The target is a bacterial ester cyclase.

Target sequence: MSVEEKNKKAVYRLNEAVNKGNFSIFPDMFAPNYVYHTNPEIKGVEGFQSLQTMMRNAFPDYHEKIEYIFAEGDMVAQFYLLTGTFKGALAGTSPTGKHLSFPVVVLSRFENGKQVEAWNYSDSLTMTQQLGIGSQG

Starting binder sequence: MFKFFKKKSKKSKKLLKKLDKLLDKYEKIADDAKKGGFNEEDVIKVNQELEDLYNEFEKNSDDDFSEALAAIALALFFLRALIPAD

The predicted pose of the binder on its target:
Amino acid sequence: MSVEEKNKKAVYRLNEAVNKGNFSIFPDMFAPNYVYHTNPEIKGVEGFQSLQTMMRNAFPDYHEKIEYIFAEGDMVAQFYLLTGTFKGALAGTSPTGKHLSFPVVVLSRFENGKQVEAWNYSDSLTMTQQLGIGSQG
Amino acid sequence: MFKFFKKKSKKSKKLLKKLDKLLDKYEKIADDAKKGGFNEEDVIKVNQELEDLYNEFEKNSDDDFSEALAAIALALFFLRALIPAD
């Protein structure tokens, strides 16, 4: 099995764990010095797990459906559709009951079968509008 | 509030309390925005205060602030959507 295939399988395994809310495998999936390049950055498996915990608290039906996935060398790019219903507080914002459905691109770099860093690209305006947090009209 | 207050230093509890107040300000901005009445200067100020507080948490590595840092990152993600990037 190529390194690309192994890394794509690791992404699918993480996706399944995230969708089930099963965080017990996360320490095996990430390097100790992992960085998630949000703005500002989230560091380590503890940071990633905290972010996922907050999202699942806000969206009990939180789900990431992988639509496209590509790998080359030590990089995996995934395009997924993020869905959920805003039923719990999120970063101090009260829930609106609105449905979230929007695309996210994550680029992940691997070393020795573990993620060492990732980048997230998504449209914050679209997400904010769908959730009813910002100006909508 | 956050359960991590239970085992934090006095300095850490002060930072977490400051975060809680900033998140309250953020929520009010979001509510005002729904009504079409948010103040751009308030958004810019709260955005800057959250960025500064993130850096304060980063400097205080003695305690685990992963939840606080995640909350700040999410709040900033939504606040930045209110400010046009022209």
């Amino acid at each position: 099995m190529s390194v690309e295939e192994k890394n794509k399988k690791a992404v699918y395994r993480l996706n399944e764990a995230v969708n089930k809310g099963n965080f017990s495998i996360f320490p095996d999936m990430f390097a100790p010095n992992y960085v998630y390049h949000t703005n500002p950055e989230i560091k380590g498996v503890e940071g990633f797990q905290s972010l996922q915990t907050m999202m699942r608290n806000a969206f009990p039906d939180y789900h990431e459906k992988i639509e496209y996935i590509f790998a080359e060398g030590d990089m995996v790019a995934q395009f997924y559709l993020l869905t959920g219903t805003f039923k719990g507080a999120l970063a101090g914002t009260s829930p609106t009951g609105k449905h979230l459905s929007f695309p996210v691109v994550v680029l992940s770099r691997f070393e020795n079968g573990k993620q060492v860093e990732a980048w997230n690209y998504s449209d914050s305006l679209t997400m904010t509008q769908q959730l009813g947090i910002g100006s909508q009209g | 509030m956050f359960k991590f207050f239970k085992k934090k230093s006095k300095k850490s509890k002060k930072l977490l309390k400051k975060l809680d107040k900033l998140l309250d300000k953020y929520e009010k901005i979001a509510d005002d925005a729904k009504k079409g009445g948010f103040n751009e200067e308030d958004v810019i100020k709260v955005n800057q205060e959250l960025e500064d507080l993130y850096n304060e948490f980063e400097k205080n590595s003695d305690d685990d602030f992963s939840e606080a840092l995640a909350a700040i990152a999410l709040a900033l993600f939504f606040l930045r959507a209110l400010i046009p990037a022209d």

Every structure and binding effect described here is a model's prediction, and none should be taken as an experimental result.

What happens when the binder's F78, in helix 3, becomes asparagine?

Prediction: F78->N scores far below the starting design. The phenylalanine ring nestles among the target's L90, M127, T128, L131 and I133, whereas the variant cannot be placed on the target with confidence. A small polar amide is probably a poor substitute for a large ring in such hydrophobic surroundings, so F78 stays.

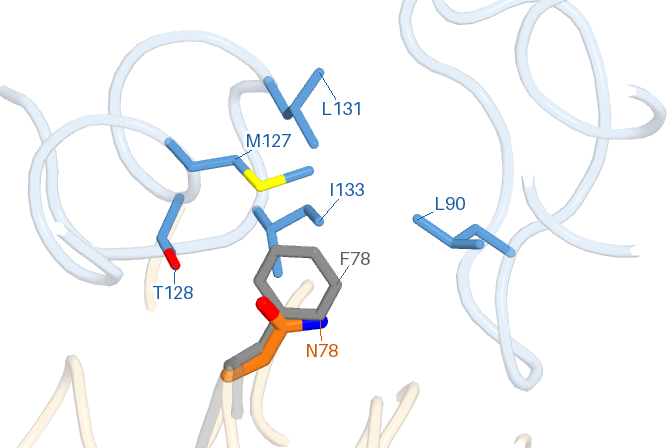
F78->N laid onto the earlier design's pose near target L90, M127, T128, L131 and I133, with the old side chain gray, the new one orange and the target's residues blue. These views use one predicted model apiece and draw its polar contacts as dashes; the text follows the consensus of the predictions, so the two can differ.

What does aspartate do in place of the binder's A30, in helix 1?

Prediction: A30->D is expected to help. Alanine only grazes the target's I133, while aspartate rests against it and forms a hydrogen bond to the backbone of target G134. A carboxylate is a good partner for an exposed backbone NH, which may explain the gain. This variant becomes the best design so far.

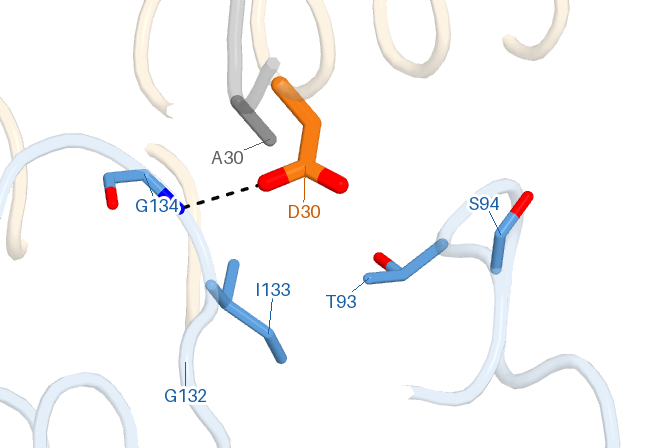
A30->D beside target T93, S94, G132, I133 and G134.

How does glycine compare with the binder's A81, in helix 3?

Prediction: A81->G leaves predicted affinity about the same. The alanine's methyl group lies against the target's S124 and T128, and glycine replaces that packing with a backbone hydrogen bond to S124. The two effects may roughly cancel, and alanine is retained.

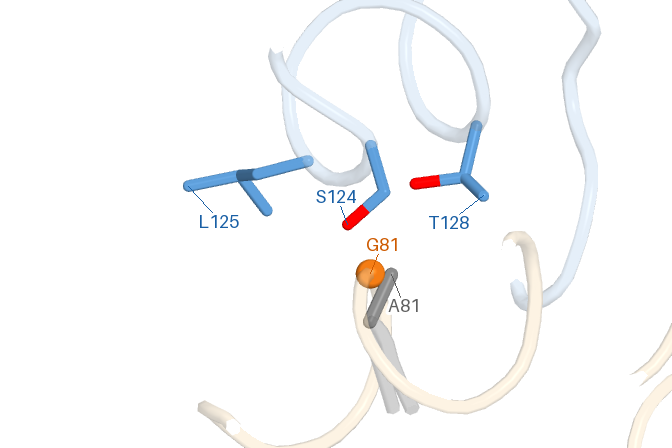
A81->G beside target S124, L125 and T128.

What about serine for the binder's E58, in helix 2?

Prediction: With E58->S, the modelled interaction is essentially unchanged. Glutamate forms a salt bridge with the target's K43, and serine makes no lasting contact at all. The bridge appears to add little, as is common when water competes for both charges. The mutation is not carried forward.

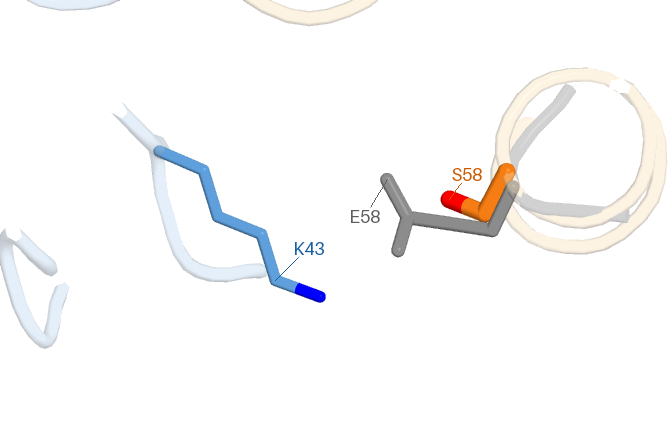
E58->S with target K43.

How does methionine fare at binder position 81?

Prediction: A81->M is predicted to weaken binding. Methionine touches the same target residues as alanine, S124 and T128, so the contacts alone do not explain the drop. The longer side chain may be crowded where the helices come close, and A81 stays.

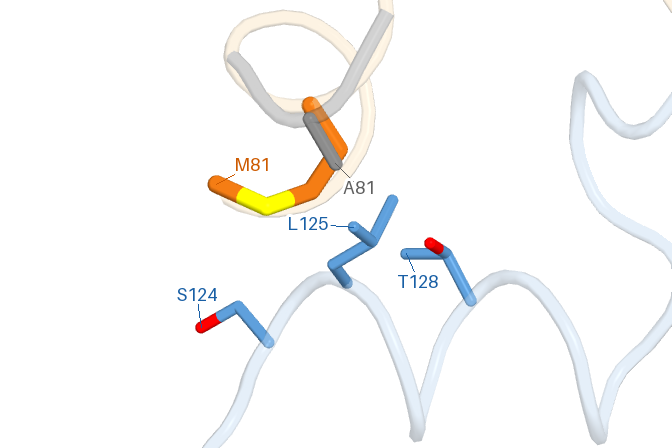
A81->M beside target S124, L125 and T128.

What follows from changing the binder's L74, in helix 3, to serine?

Prediction: Predicted affinity is much lower with L74->S. Leucine sits against the target's L51 and M54, and with serine the model finds no reliable binding arrangement. A short hydroxyl side chain would likely leave these greasy residues poorly covered. Leucine is kept.

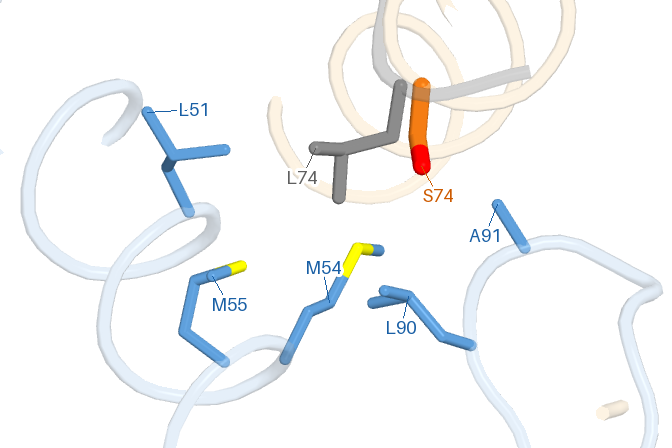
L74->S laid onto the earlier design's pose, near target L51, M54, M55, L90 and A91.

What if the binder's S66, in helix 3, is alanine?

Prediction: S66->A scores about level with the best design so far. Both residues lean on the target's E46, which suggests that a small side chain is enough and the hydroxyl is dispensable. With nothing gained, serine remains.

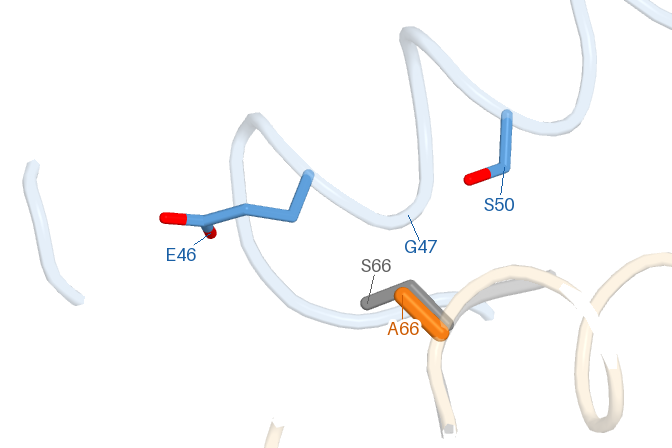
S66->A beside target E46, G47 and S50.

What does histidine do at the binder's D64, in the loop before helix 3?

Prediction: D64->H is expected to hurt badly. The aspartate only brushes the target's E46, yet the histidine variant has no dependable placement. So light a contact does not account for the loss. Aspartates often stabilize the start of a helix, and this one may help shape the binder itself. It stays.

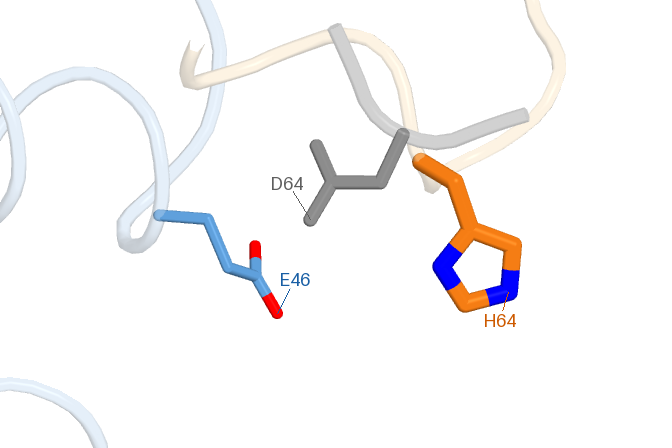
D64->H with target E46.

How does isoleucine compare with the binder's L23, in helix 1?

Prediction: L23->I makes no real difference to predicted binding. Either side chain just skims the target's A91 and G92, so exchanging two hydrophobic residues of equal size seems to matter little at this edge. The design keeps leucine.

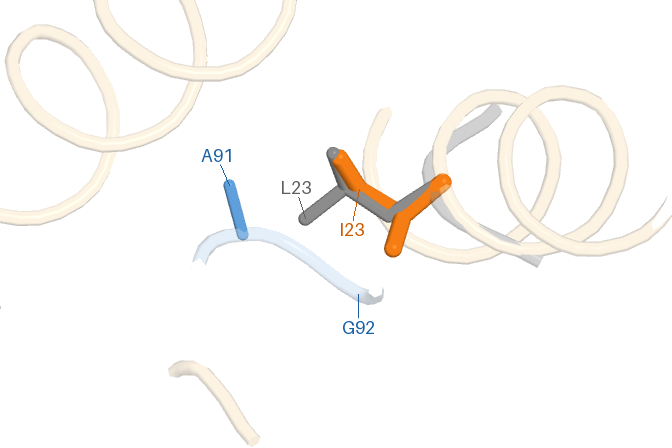
L23->I near target A91 and G92.

What happens with asparagine in place of the binder's E67, in helix 3?

Prediction: The modelled interaction gets much weaker with E67->N. Glutamate lies against the target's M54, and the variant cannot be positioned with confidence. Asparagine is shorter, uncharged and less suited to a helix, and any of these differences could contribute. E67 is retained.

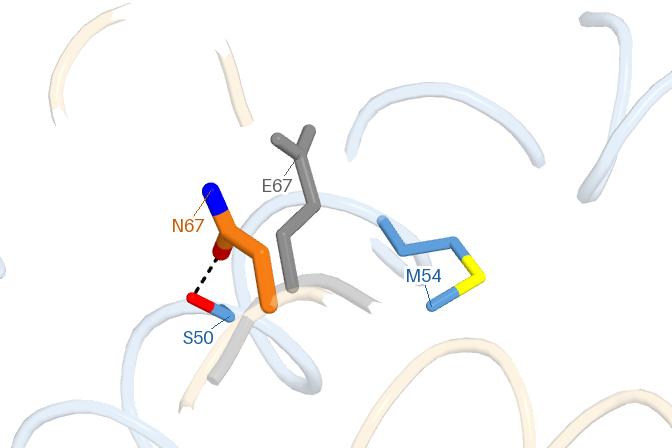
E67->N beside target S50 and M54.

What about isoleucine for the binder's K34, in helix 1?

Prediction: K34->I scores far below the best design so far. Lysine makes only glancing contact with the target's S94, T96, G132, I133 and G134, but with isoleucine the model settles on no convincing complex. A flexible, charged side chain may suit these loops better than a stiff, branched one, though the contacts say little about why the drop is so large. Lysine stays.

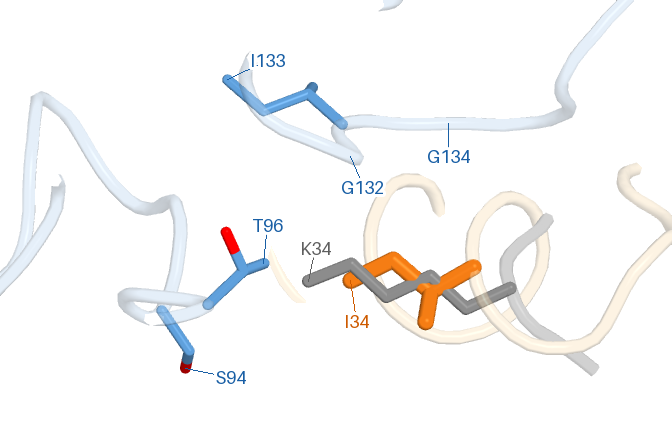
K34->I laid onto the earlier design's pose, near target S94, T96, G132, I133 and G134.

How does isoleucine fare at binder position 67?

Prediction: E67->I is predicted to weaken binding sharply. A hydrophobic residue might seem a natural neighbor for the target's M54, which glutamate touches, but the variant's placement is again uncertain. Since polar and nonpolar replacements both fare poorly, glutamate's reach, charge or preference for helices may be what counts. It remains in place.

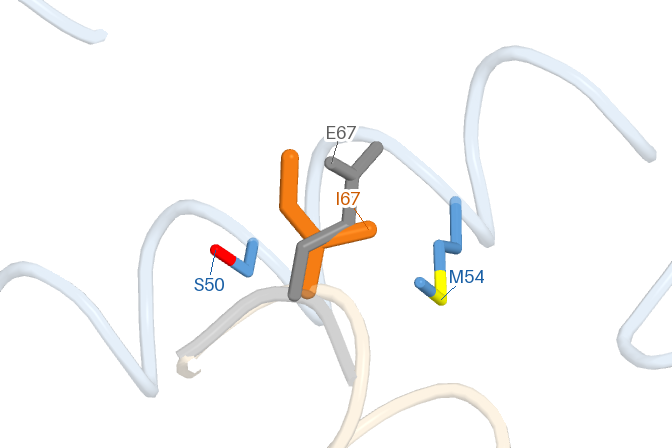
E67->I beside target S50 and M54.

What does reversing the charge of the binder's E27, in helix 1, do?

Prediction: E27->K raises predicted affinity. Glutamate rests on the target's G92 and hydrogen bonds to its S94, while lysine only grazes the two. Looser contact does not explain a gain, so the cause may lie in charge, perhaps relief of repulsion with the binder's own D30 a turn away. K27 joins D30 in the best design so far.

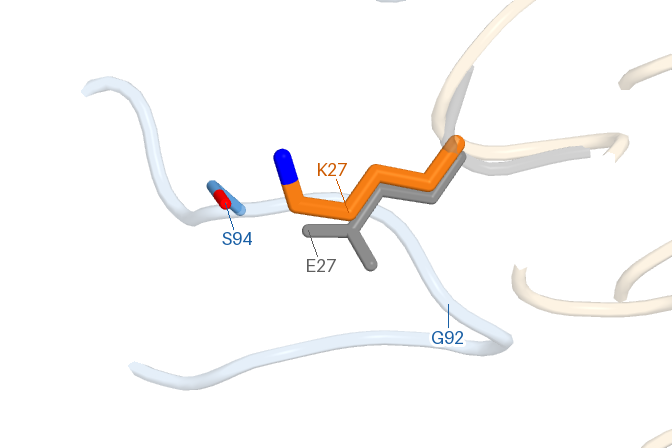
E27->K near target G92 and S94.

What if the binder's D42, in helix 2, becomes alanine?

Prediction: D42->A is predicted to strengthen binding. Neither residue holds any contact with the target, so the effect is presumably indirect. Alanine favors helices more than aspartate does and might steady the binder, or losing a negative charge might help. The mutation is carried forward with D30 and K27.

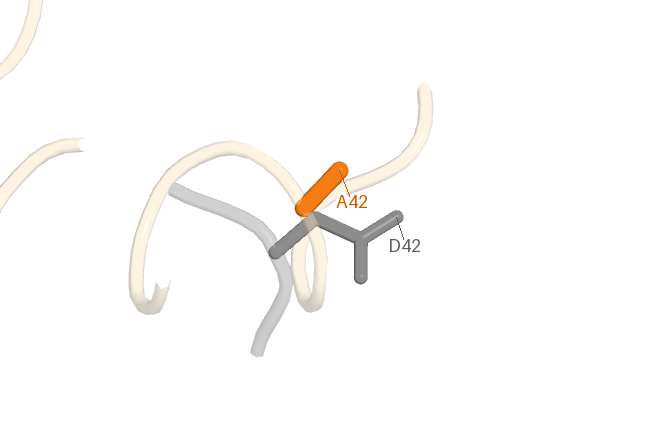
D42->A, with no target residue close enough to be drawn.

How does glycine at binder position 81 compare now that K27 and A42 are present?

Prediction: This time A81->G scores below the best design so far. Alanine's packing against the target's S124 and T128 gives way to backbone hydrogen bonds with both, and the binder's D30 loses its contact with target T93. Glycine's flexibility may let the binder shift in this background. The same mutation was neutral earlier, so its effect appears to depend on context. A81 stays.

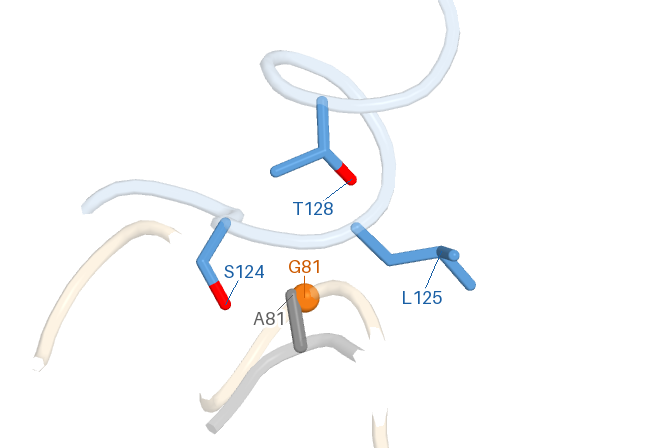
A81->G in the updated binder, beside target S124, L125 and T128.

And what does isoleucine at binder position 34 do in this background?

Prediction: With K34->I, predicted affinity is again much lower. Lysine now hydrogen bonds to the backbone of the target's S94, which isoleucine's side chain cannot do, and the replacement merely skims target G132, S135 and Q136. Nearby, the binder's Y26 trades packing against target T93 for a hydrogen bond to it, and binder D30 loses touch with T93. The S94 bond is unlikely to be the whole story, because isoleucine also hurt when that bond was absent. Lysine's length and polarity probably matter more broadly, and it is kept.

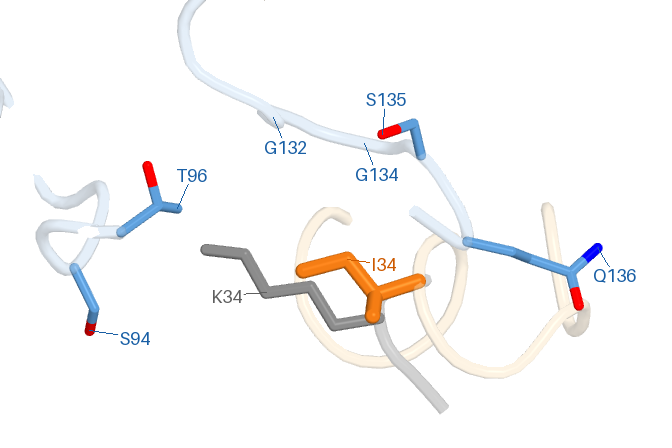
K34->I in the updated binder, near target S94, T96, G132, G134, S135 and Q136.

The best design overall carries E27->K + A30->D + D42->A. It scores far above the starting design, and its interface is modelled with confidence.

Final binder sequence: MFKFFKKKSKKSKKLLKKLDKLLDKYKKIDDDAKKGGFNEEAVIKVNQELEDLYNEFEKNSDDDFSEALAAIALALFFLRALIPAD

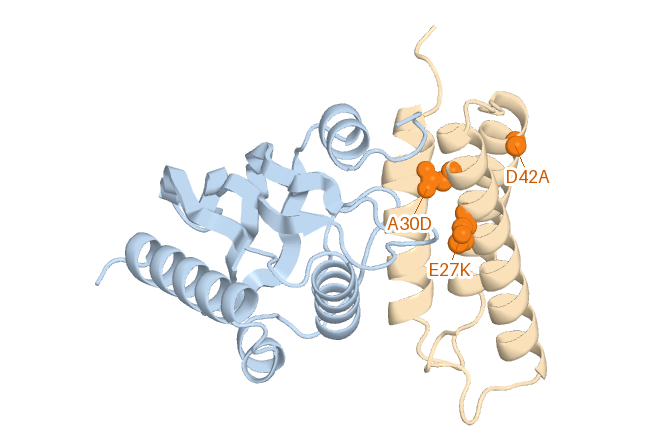
The final complex, with the target pale blue, the binder pale orange and the side chains that differ from the start shown as orange spheres.

For this target, the predictions favor a helix that presents large hydrophobic side chains among small ones. In helix 3 of the binder, L74 covers target L51 and M54, and F78 fills the patch around target L90, M127, L131 and I133. Binder F77 adds contact with target S124 and M127, while binder A70, A71 and A73 lie close against the surface, though none of these was varied. At binder position 81, alanine is the safest of the residues tried.

Along the target's loops, the predictions favor polar side chains that can reach the backbone, with binder D30 bonding to target G134 and binder K34 to target S94. They also prefer lysine at binder position 27 and alanine at 42, for reasons the contacts leave open. Binder positions 23, 58 and 66 tolerate the substitutions tried.

The changes to avoid in the binder are small polar residues at 74 or 78, methionine or glycine at 81, and isoleucine at 34. D64 and E67 are also best left alone: their contacts are modest, but every replacement tried is predicted to weaken binding greatly.